Interviewer: The target is a DUF2383 domain-containing protein from a Gammaproteobacteria bacterium.

Target sequence: MSEKDIDMIERVIHINKDASQFFKAIQQSAESFELKGRMAALYEIHRNIVQNLKMHLTLKENKDQHTLEDELKVAKNDEIFNECFTKLNAQNDHELIGQIEAAEDQCEGMIKNMVKDSEVLKSTKEVIARQMLYLKKSFEYFKSLKSI

Starting binder sequence: MLDALRDVMDRLRDALDAIGRVIDRVEPTPEEEARIEAALDFLDEARAILDDIGDDGSDDDDELLDLYERAQQYLNELNMLLYALEYRVERARQ

The predicted pose of the binder on its target:
Amino acid sequence: MSEKDIDMIERVIHINKDASQFFKAIQQSAESFELKGRMAALYEIHRNIVQNLKMHLTLKENKDQHTLEDELKVAKNDEIFNECFTKLNAQNDHELIGQIEAAEDQCEGMIKNMVKDSEVLKSTKEVIARQMLYLKKSFEYFKSLKSI
Amino acid sequence: MLDALRDVMDRLRDALDAIGRVIDRVEPTPEEEARIEAALDFLDEARAILDDIGDDGSDDDDELLDLYERAQQYLNELNMLLYALEYRVERARQ
Repeated sequence: MSEKDIDMIERVIHINKDASQFFKAIQQSAESFELKGRMAALYEIHRNIVQNLKMHLTLKENKDQHTLEDELKVAKNDEIFNECFTKLNAQNDHELIGQIEAAEDQCEGMIKNMVKDSEVLKSTKEVIARQMLYLKKSFEYFKSLKSI
Repeated sequence: MLDALRDVMDRLRDALDAIGRVIDRVEPTPEEEARIEAALDFLDEARAILDDIGDDGSDDDDELLDLYERAQQYLNELNMLLYALEYRVERARQ
């Protein structure tokens, strides 16, 4: 795995780490039981992607966990995260959940395009694609609970 | 790696236990029952795999990583299910 492959995985980690922190903040400030539960679900989806990719780097690339965490701490907000999640302006919970659904769809698409256009190994693209499939499956289940 | 996997499996067991307590008060749909059953089947599969690995340690990091990711998927789905079931309990009390 080259430095370009590691940098791509770390970028995807950074996007999902920012998203998880964003949803955690909303969850902590929410007053309704339903909004808290929904934001907690979104937090966990993105946190799991972060943990999966971190585990991949530590096991497959012999990256020390402490060094990896230090590298990720200096990362700045990614353009993709900012474009997808920081423009929400909903006036109520229903509208907010709908805007988040659109933002998640956009974010998934932008990550897939970023990876598709990159010079990383096919195996690296497959690792990231597996996380995007996880995101898609989890998000479809999240949307199915909406009609309860 | 083994410690992380065991931790996720413990959390999965805890989620199933919490769901078990809630379904005494609200009946799950057939789809929800199928998700619970699939998670129980996965937990049995994962424990059997870990028993085969034993104290020799893993000689296949890809297998352990796959198991870890599958465990996280089930845990995430069960946590969402638990929230949905708890919401139905809360609504019924109102």

Designer: The structures and binding outcomes are all predictions, with no measurements behind them.

Interviewer: The first trial makes the binder replacements p.Leu65Tyr and p.Glu77Met, both in helix 3. Leu65 rests against target Met55 and His56, and Glu77 against target Tyr141. Would the pair be worth keeping?

Designer: No, predicted binding declines sharply, and the starting design remains the current lead. The variant has no reliable placement on the target, so contacts cannot show which replacement is responsible.

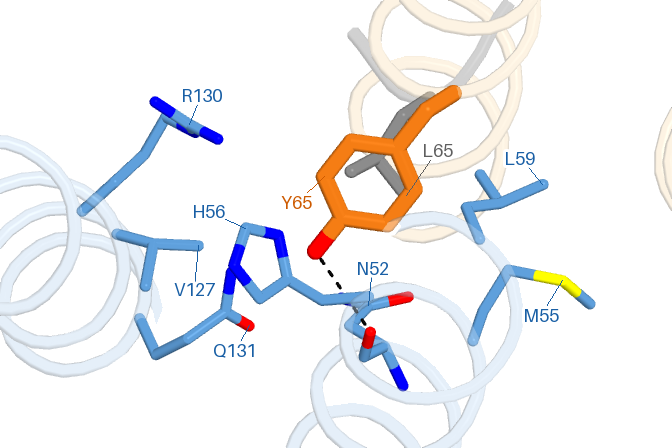
Binder p.Leu65Tyr near target Met55, His56 and Leu59, with the old side chain gray, the new one orange and target residues blue. The close-ups each come from a single predicted structure, whose polar contacts are dashed; the text goes by what most predictions agree on, which may be fewer bonds.

Interviewer: Binder Arg35, in helix 2, touches target Tyr141. In helix 3, Glu69 touches target Asn52, forms a salt bridge with Arg130 and hydrogen-bonds to Gln131, while binder Arg88 has no lasting contact. True or false: p.Arg35Glu, p.Glu69Asp and p.Arg88Glu together weaken predicted binding.

Designer: True, it is predicted to be much weaker, so none is kept. The binding geometry is uncertain. The shorter aspartate might miss its partners, but either charge reversal could also matter.

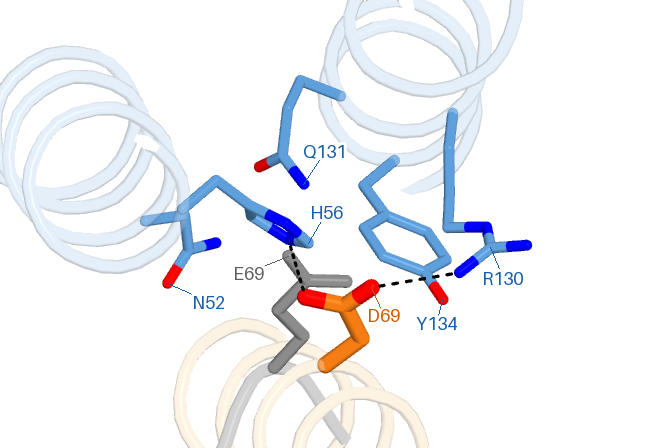
Binder p.Glu69Asp near target Asn52, Arg130 and Gln131.

Interviewer: Binder Ala4, in helix 1, grazes target Met55. In helix 3, Gln73 touches target Tyr134 and hydrogen-bonds to Ser138, and binder Tyr83 lies on target Gly37 and Ala40. Does a variant with p.Ala4Leu, p.Gln73Phe and p.Tyr83His bind less well than the current lead?

Designer: No, it is predicted to bind better and becomes the current lead. Leu4 still only grazes target Met55, while Phe73 lies against target Tyr134 and Lys137. His83 touches target Phe33 and Gly37 and hydrogen-bonds to the backbone of Phe33 and Glu34. Binder Glu69 also reaches target Tyr134. Aromatic packing and backbone bonding may both help, though their effects cannot be separated.

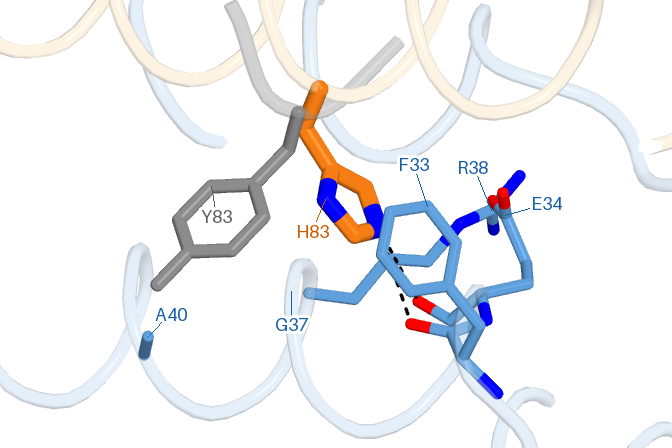
Binder p.Tyr83His near target Phe33, Glu34 and Gly37.

Interviewer: Next come p.Leu65Phe, p.Gln72Asn and p.Asn79Gln in helix 3. Leu65 touches target Met55, Gln72 hydrogen-bonds to target Asn48 and Asn52, and binder Asn79 has no regular partner. Is binding diminished?

Designer: Yes, predicted binding is greatly diminished, and the set is dropped. Phe65 spans target Asn52, Met55 and Leu59, and binder Gln79 stays unengaged. Asn72 touches target Asn48 but makes neither hydrogen bond, so its shorter reach is one plausible cause.

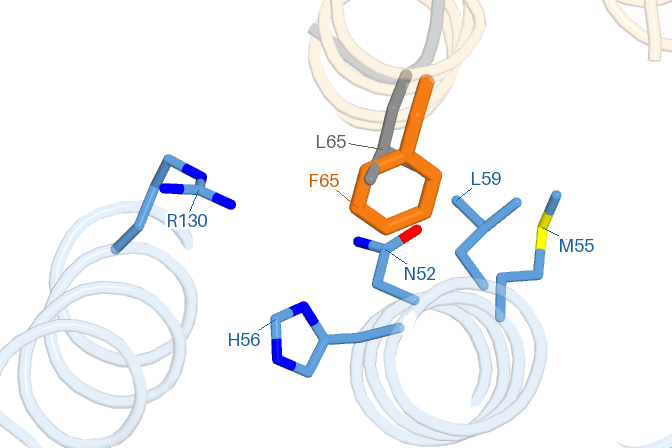
Binder p.Leu65Phe near target Asn52, Met55 and Leu59.

Interviewer: Binder Met80, in helix 3, nestles among target Ala41, Ser138, Tyr141, Phe142 and Leu145. Does p.Met80Ile lose or gain affinity?

Designer: It loses a great deal of predicted affinity, so methionine stays. Isoleucine reaches only target Ala41 and Tyr141, and binder Arg35 and Glu77 lose their hold on that tyrosine. A short, branched side chain probably cannot extend into this hydrophobic pocket as flexible methionine does.

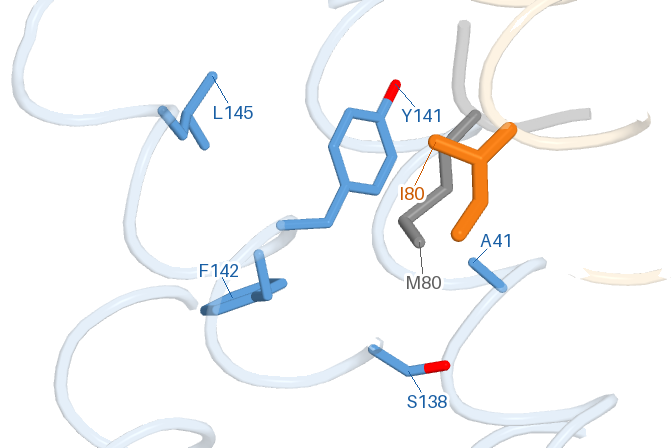
Binder p.Met80Ile near target Ala41, Tyr141, Phe142 and Leu145.

Interviewer: Binder Asn76, in helix 3, touches target Ile45 and hydrogen-bonds to Ser138. Would p.Asn76His be worth adopting?

Designer: Not especially; predicted binding barely changes, and asparagine stays. Histidine keeps those partners and adds target Ala41 and a hydrogen bond to Glu44. Losses elsewhere, including binder Arg35 and Glu77 leaving target Tyr141, may offset that.

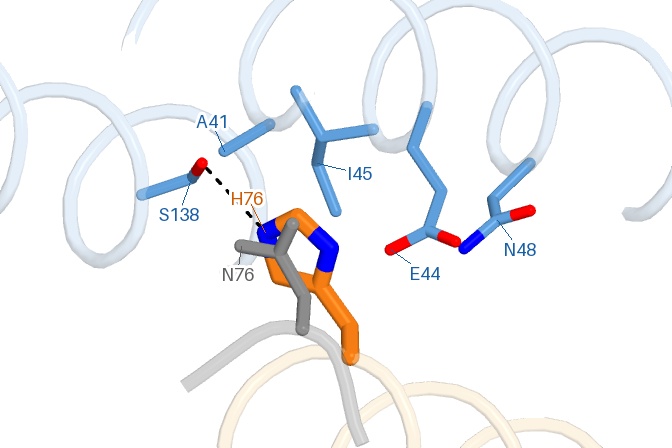
Binder p.Asn76His near target Glu44, Ile45 and Ser138.

Interviewer: Binder Arg35 leans on target Tyr141. True or false: p.Arg35Ile makes a weaker binder.

Designer: True, modelled binding weakens, so arginine stays. Isoleucine still touches the tyrosine, but binder Met80 loses target Leu145. The cost may be indirect; the contacts do not settle it.

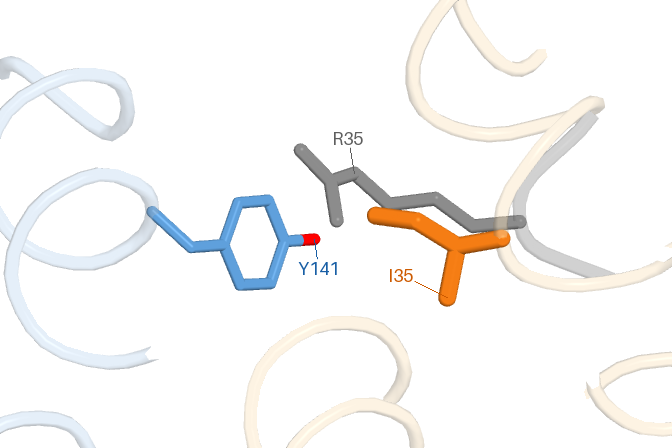
Binder p.Arg35Ile near target Tyr141.

Interviewer: Binder Glu77 also rests on target Tyr141. Does the p.Glu77Asn variant bind less well than the current lead?

Designer: No, about as well in the prediction, and it is not carried forward. Asparagine keeps the tyrosine contact, suggesting that a negative charge is unnecessary here.

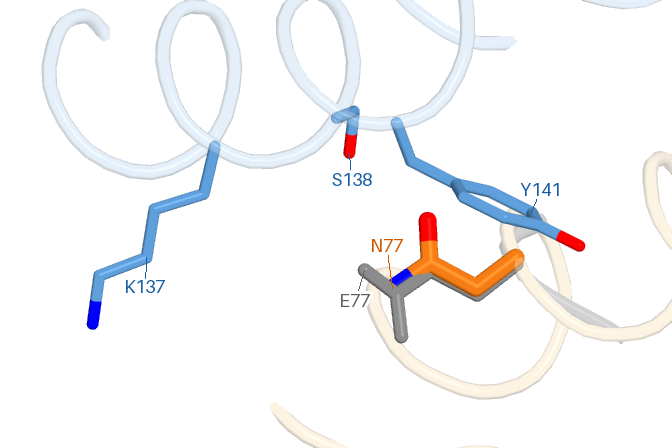
Binder p.Glu77Asn near target Lys137, Ser138 and Tyr141.

Interviewer: Take p.Phe73Glu, p.Asn76Ile and p.Arg88Val together. Phe73 meets target Tyr134 and Lys137, binder Asn76 meets target Ile45 and Ser138, and binder Arg88 has no stable partner. Is binding diminished?

Designer: Yes, computed binding falls steeply, and all three are discarded. No dependable bound arrangement emerges. Losing the aromatic ring or the asparagine's hydrogen bond could contribute, but that is conjecture.

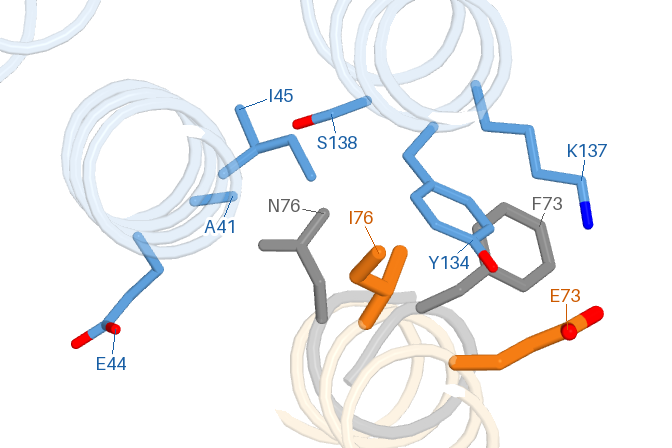
Binder p.Asn76Ile and p.Phe73Glu near target Ile45, Tyr134, Lys137 and Ser138.

Interviewer: Binder Tyr87, late in helix 3, lies against target Phe33 and Glu34. Binder Glu77 touches target Tyr141, and binder Arg88 remains unengaged. Does combining p.Glu77Asp, p.Tyr87Phe and p.Arg88Val lose or gain affinity?

Designer: It loses predicted affinity, so the current lead stands. Phe87 keeps both partners and Val88 finds none. Binder Asp77 and Arg35 no longer hold target Tyr141, and binder Met80 loses target Phe142 and Leu145. Loosening around that pocket may explain the decline.

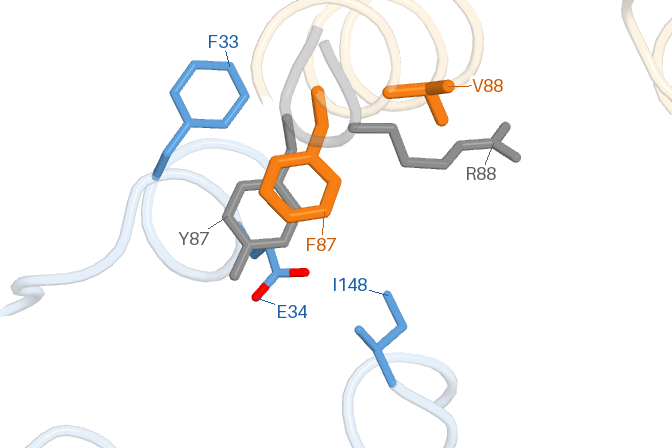
Binder p.Tyr87Phe and p.Arg88Val near target Phe33, Glu34 and Ile148.

Interviewer: What about p.Asn76Glu, p.Glu77Ala and p.Arg88Glu? The asparagine meets target Ile45 and Ser138, the glutamate meets target Tyr141, and the arginine has no lasting contact. Would these be worth keeping?

Designer: No, expected binding declines greatly. Ala77 still touches target Tyr141, and Glu88 brushes target Ile148. Binder Glu76 loses the bond to target Ser138 and sits beside target Glu44, so repulsion between negative charges is a likely contributor.

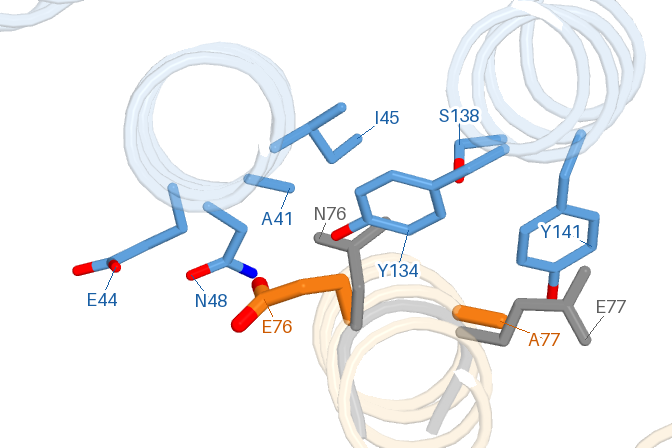
Binder p.Asn76Glu and p.Glu77Ala near target Glu44, Ser138 and Tyr141.

Interviewer: Binder Phe73 covers target Tyr134 and Lys137. True or false: p.Phe73Leu weakens binding.

Designer: True, predicted binding is far weaker, so phenylalanine stays. Leucine retains only target Tyr134. Binder Glu77 gains a salt bridge to target Lys137 and binder His83 a hydrogen bond to target Tyr141, but packing against target Tyr141 and Met55 thins. The broad ring seems to supply a fit that hydrophobicity alone does not.

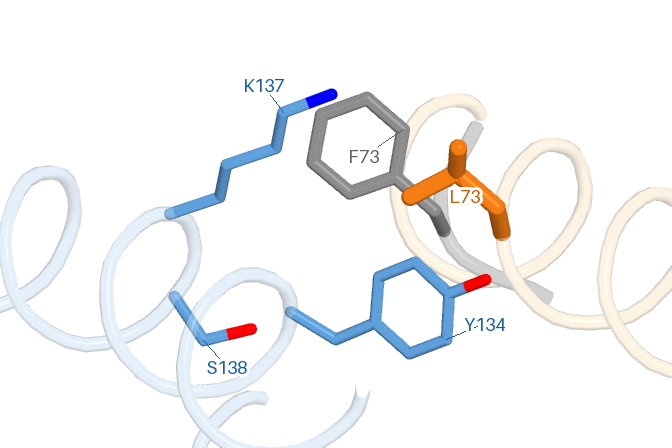
Binder p.Phe73Leu near target Tyr134, Lys137 and Ser138.

Interviewer: Binder Asn79 lacks a regular partner, while Met80 fills the pocket around target Tyr141, Phe142 and Leu145. Does a variant with p.Asn79Gln and p.Met80Ile bind less well?

Designer: Yes, far less well in the prediction, and it is set aside. Gln79 just brushes target Glu44, and Ile80 again reaches only target Ala41 and Tyr141. Given its effect alone, the isoleucine is probably enough to explain this.

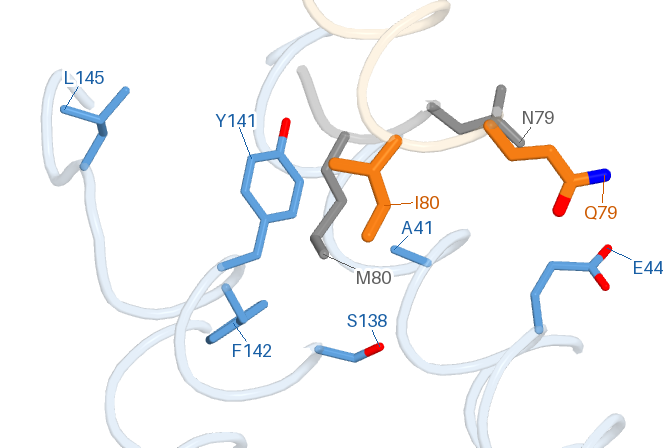
Binder p.Met80Ile and p.Asn79Gln near target Ala41, Glu44, Tyr141 and Phe142.

Interviewer: Now consider p.Leu4Ile, p.Asn76Asp and p.Glu77Leu. The original leucine grazes target Met55, the asparagine meets target Ile45 and Ser138, and the glutamate touches target Tyr141. Is binding diminished?

Designer: Yes, modelled binding is severely diminished, and none carries forward. The binder's position is too uncertain to read contacts. Asp76 might repel target Glu44, as suspected for glutamate there.

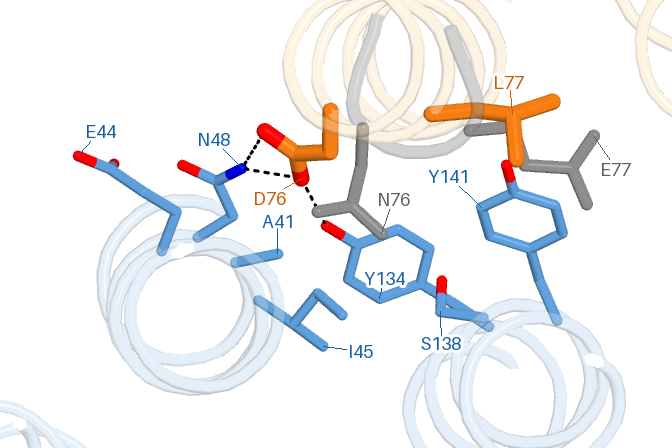
Binder p.Asn76Asp and p.Glu77Leu near target Glu44, Ser138 and Tyr141.

Interviewer: Binder Tyr87 touches target Phe33 and Glu34, while binder Arg91, farther along helix 3, has no persistent contact. Does p.Tyr87Met with p.Arg91Glu lose or gain affinity?

Designer: It gains a great deal of predicted affinity and becomes the current lead. Met87 keeps the same partners, Glu91 stays unengaged, and binder Gln72 adds a hydrogen bond to target Gln51. Flexible methionine may fit better, or the charge reversal may help, but the contacts do not explain so large a gain.

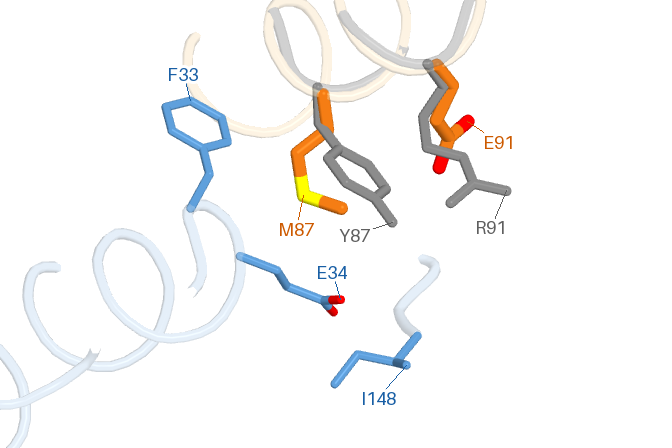
Binder p.Tyr87Met and p.Arg91Glu with target Phe33, Glu34 and Ile148.

Interviewer: In this design, binder Glu77 still rests on target Tyr141. Would p.Glu77Leu alone be worth keeping?

Designer: Yes, predicted binding improves, and it joins the current lead. Leucine keeps the tyrosine contact, and a nonpolar side chain probably suits that ring. Hydrogen bonds involving backbone atoms appear between binder Gln72, Asn76 and His83 and target Asn48, Ala41 and Phe33, respectively. The earlier loss with this leucine therefore probably came from its companion replacements, although the background also differs.

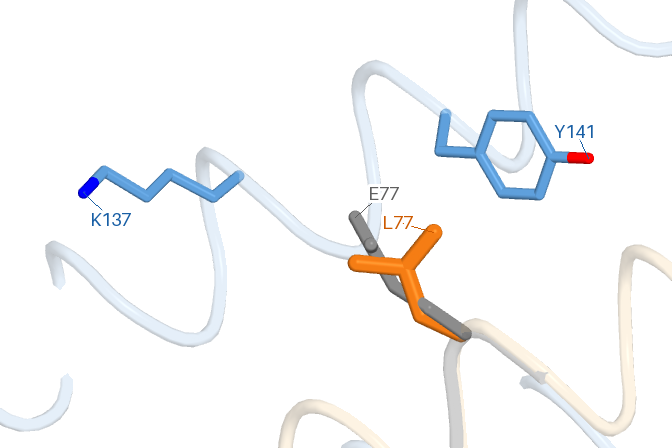
Binder p.Glu77Leu near target Lys137 and Tyr141.

Interviewer: Which design comes out best overall?

Designer: The one carrying p.Ala4Leu, p.Gln73Phe, p.Glu77Leu, p.Tyr83His, p.Tyr87Met and p.Arg91Glu. It is predicted to bind far better than the start, with a confidently modelled interface.

Its sequence is: MLDLLRDVMDRLRDALDAIGRVIDRVEPTPEEEARIEAALDFLDEARAILDDIGDDGSDDDDELLDLYERAQFYLNLLNMLLHALEMRVEEARQ

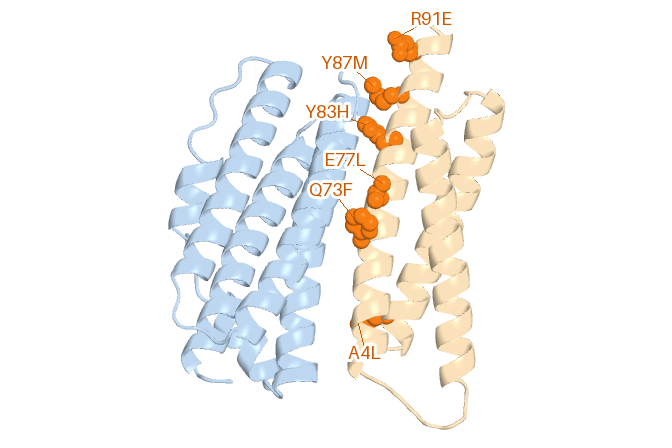
The whole final complex, with the target pale blue, the binder pale orange and side chains that differ from the start as orange spheres.

Interviewer: What does this target want from a binder?

Designer: The predictions favor an interface carried by binder helix 3. Single replacements give the clearest preferences: long, flexible Met80 in the pocket of target Ala41, Tyr141, Phe142 and Leu145; aromatic Phe73 against target Tyr134 and Lys137; and nonpolar Leu77 on target Tyr141, supported by Arg35 from helix 2.

The favored design also sets binder His83 and Met87 against target Phe33 and Glu34, with the histidine bonding to backbone, though neither is tested alone. It retains polar links from binder Gln72 to target Asn48 and Gln51, binder Glu69 to target Arg130, and binder Asp62 to target Lys60. Binder Met1, Leu4, Leu65 and Tyr68 provide hydrophobic cover for target Met55. Binder position 76 accepts a neutral hydrogen-bonding side chain, asparagine or histidine.

The predictions disfavor isoleucine at binder positions 80 and 35 and leucine at 73. More tentatively, since the evidence comes from combined replacements, they argue against shortening binder Glu69 or Gln72, or placing an acid at binder position 76 beside target Glu44.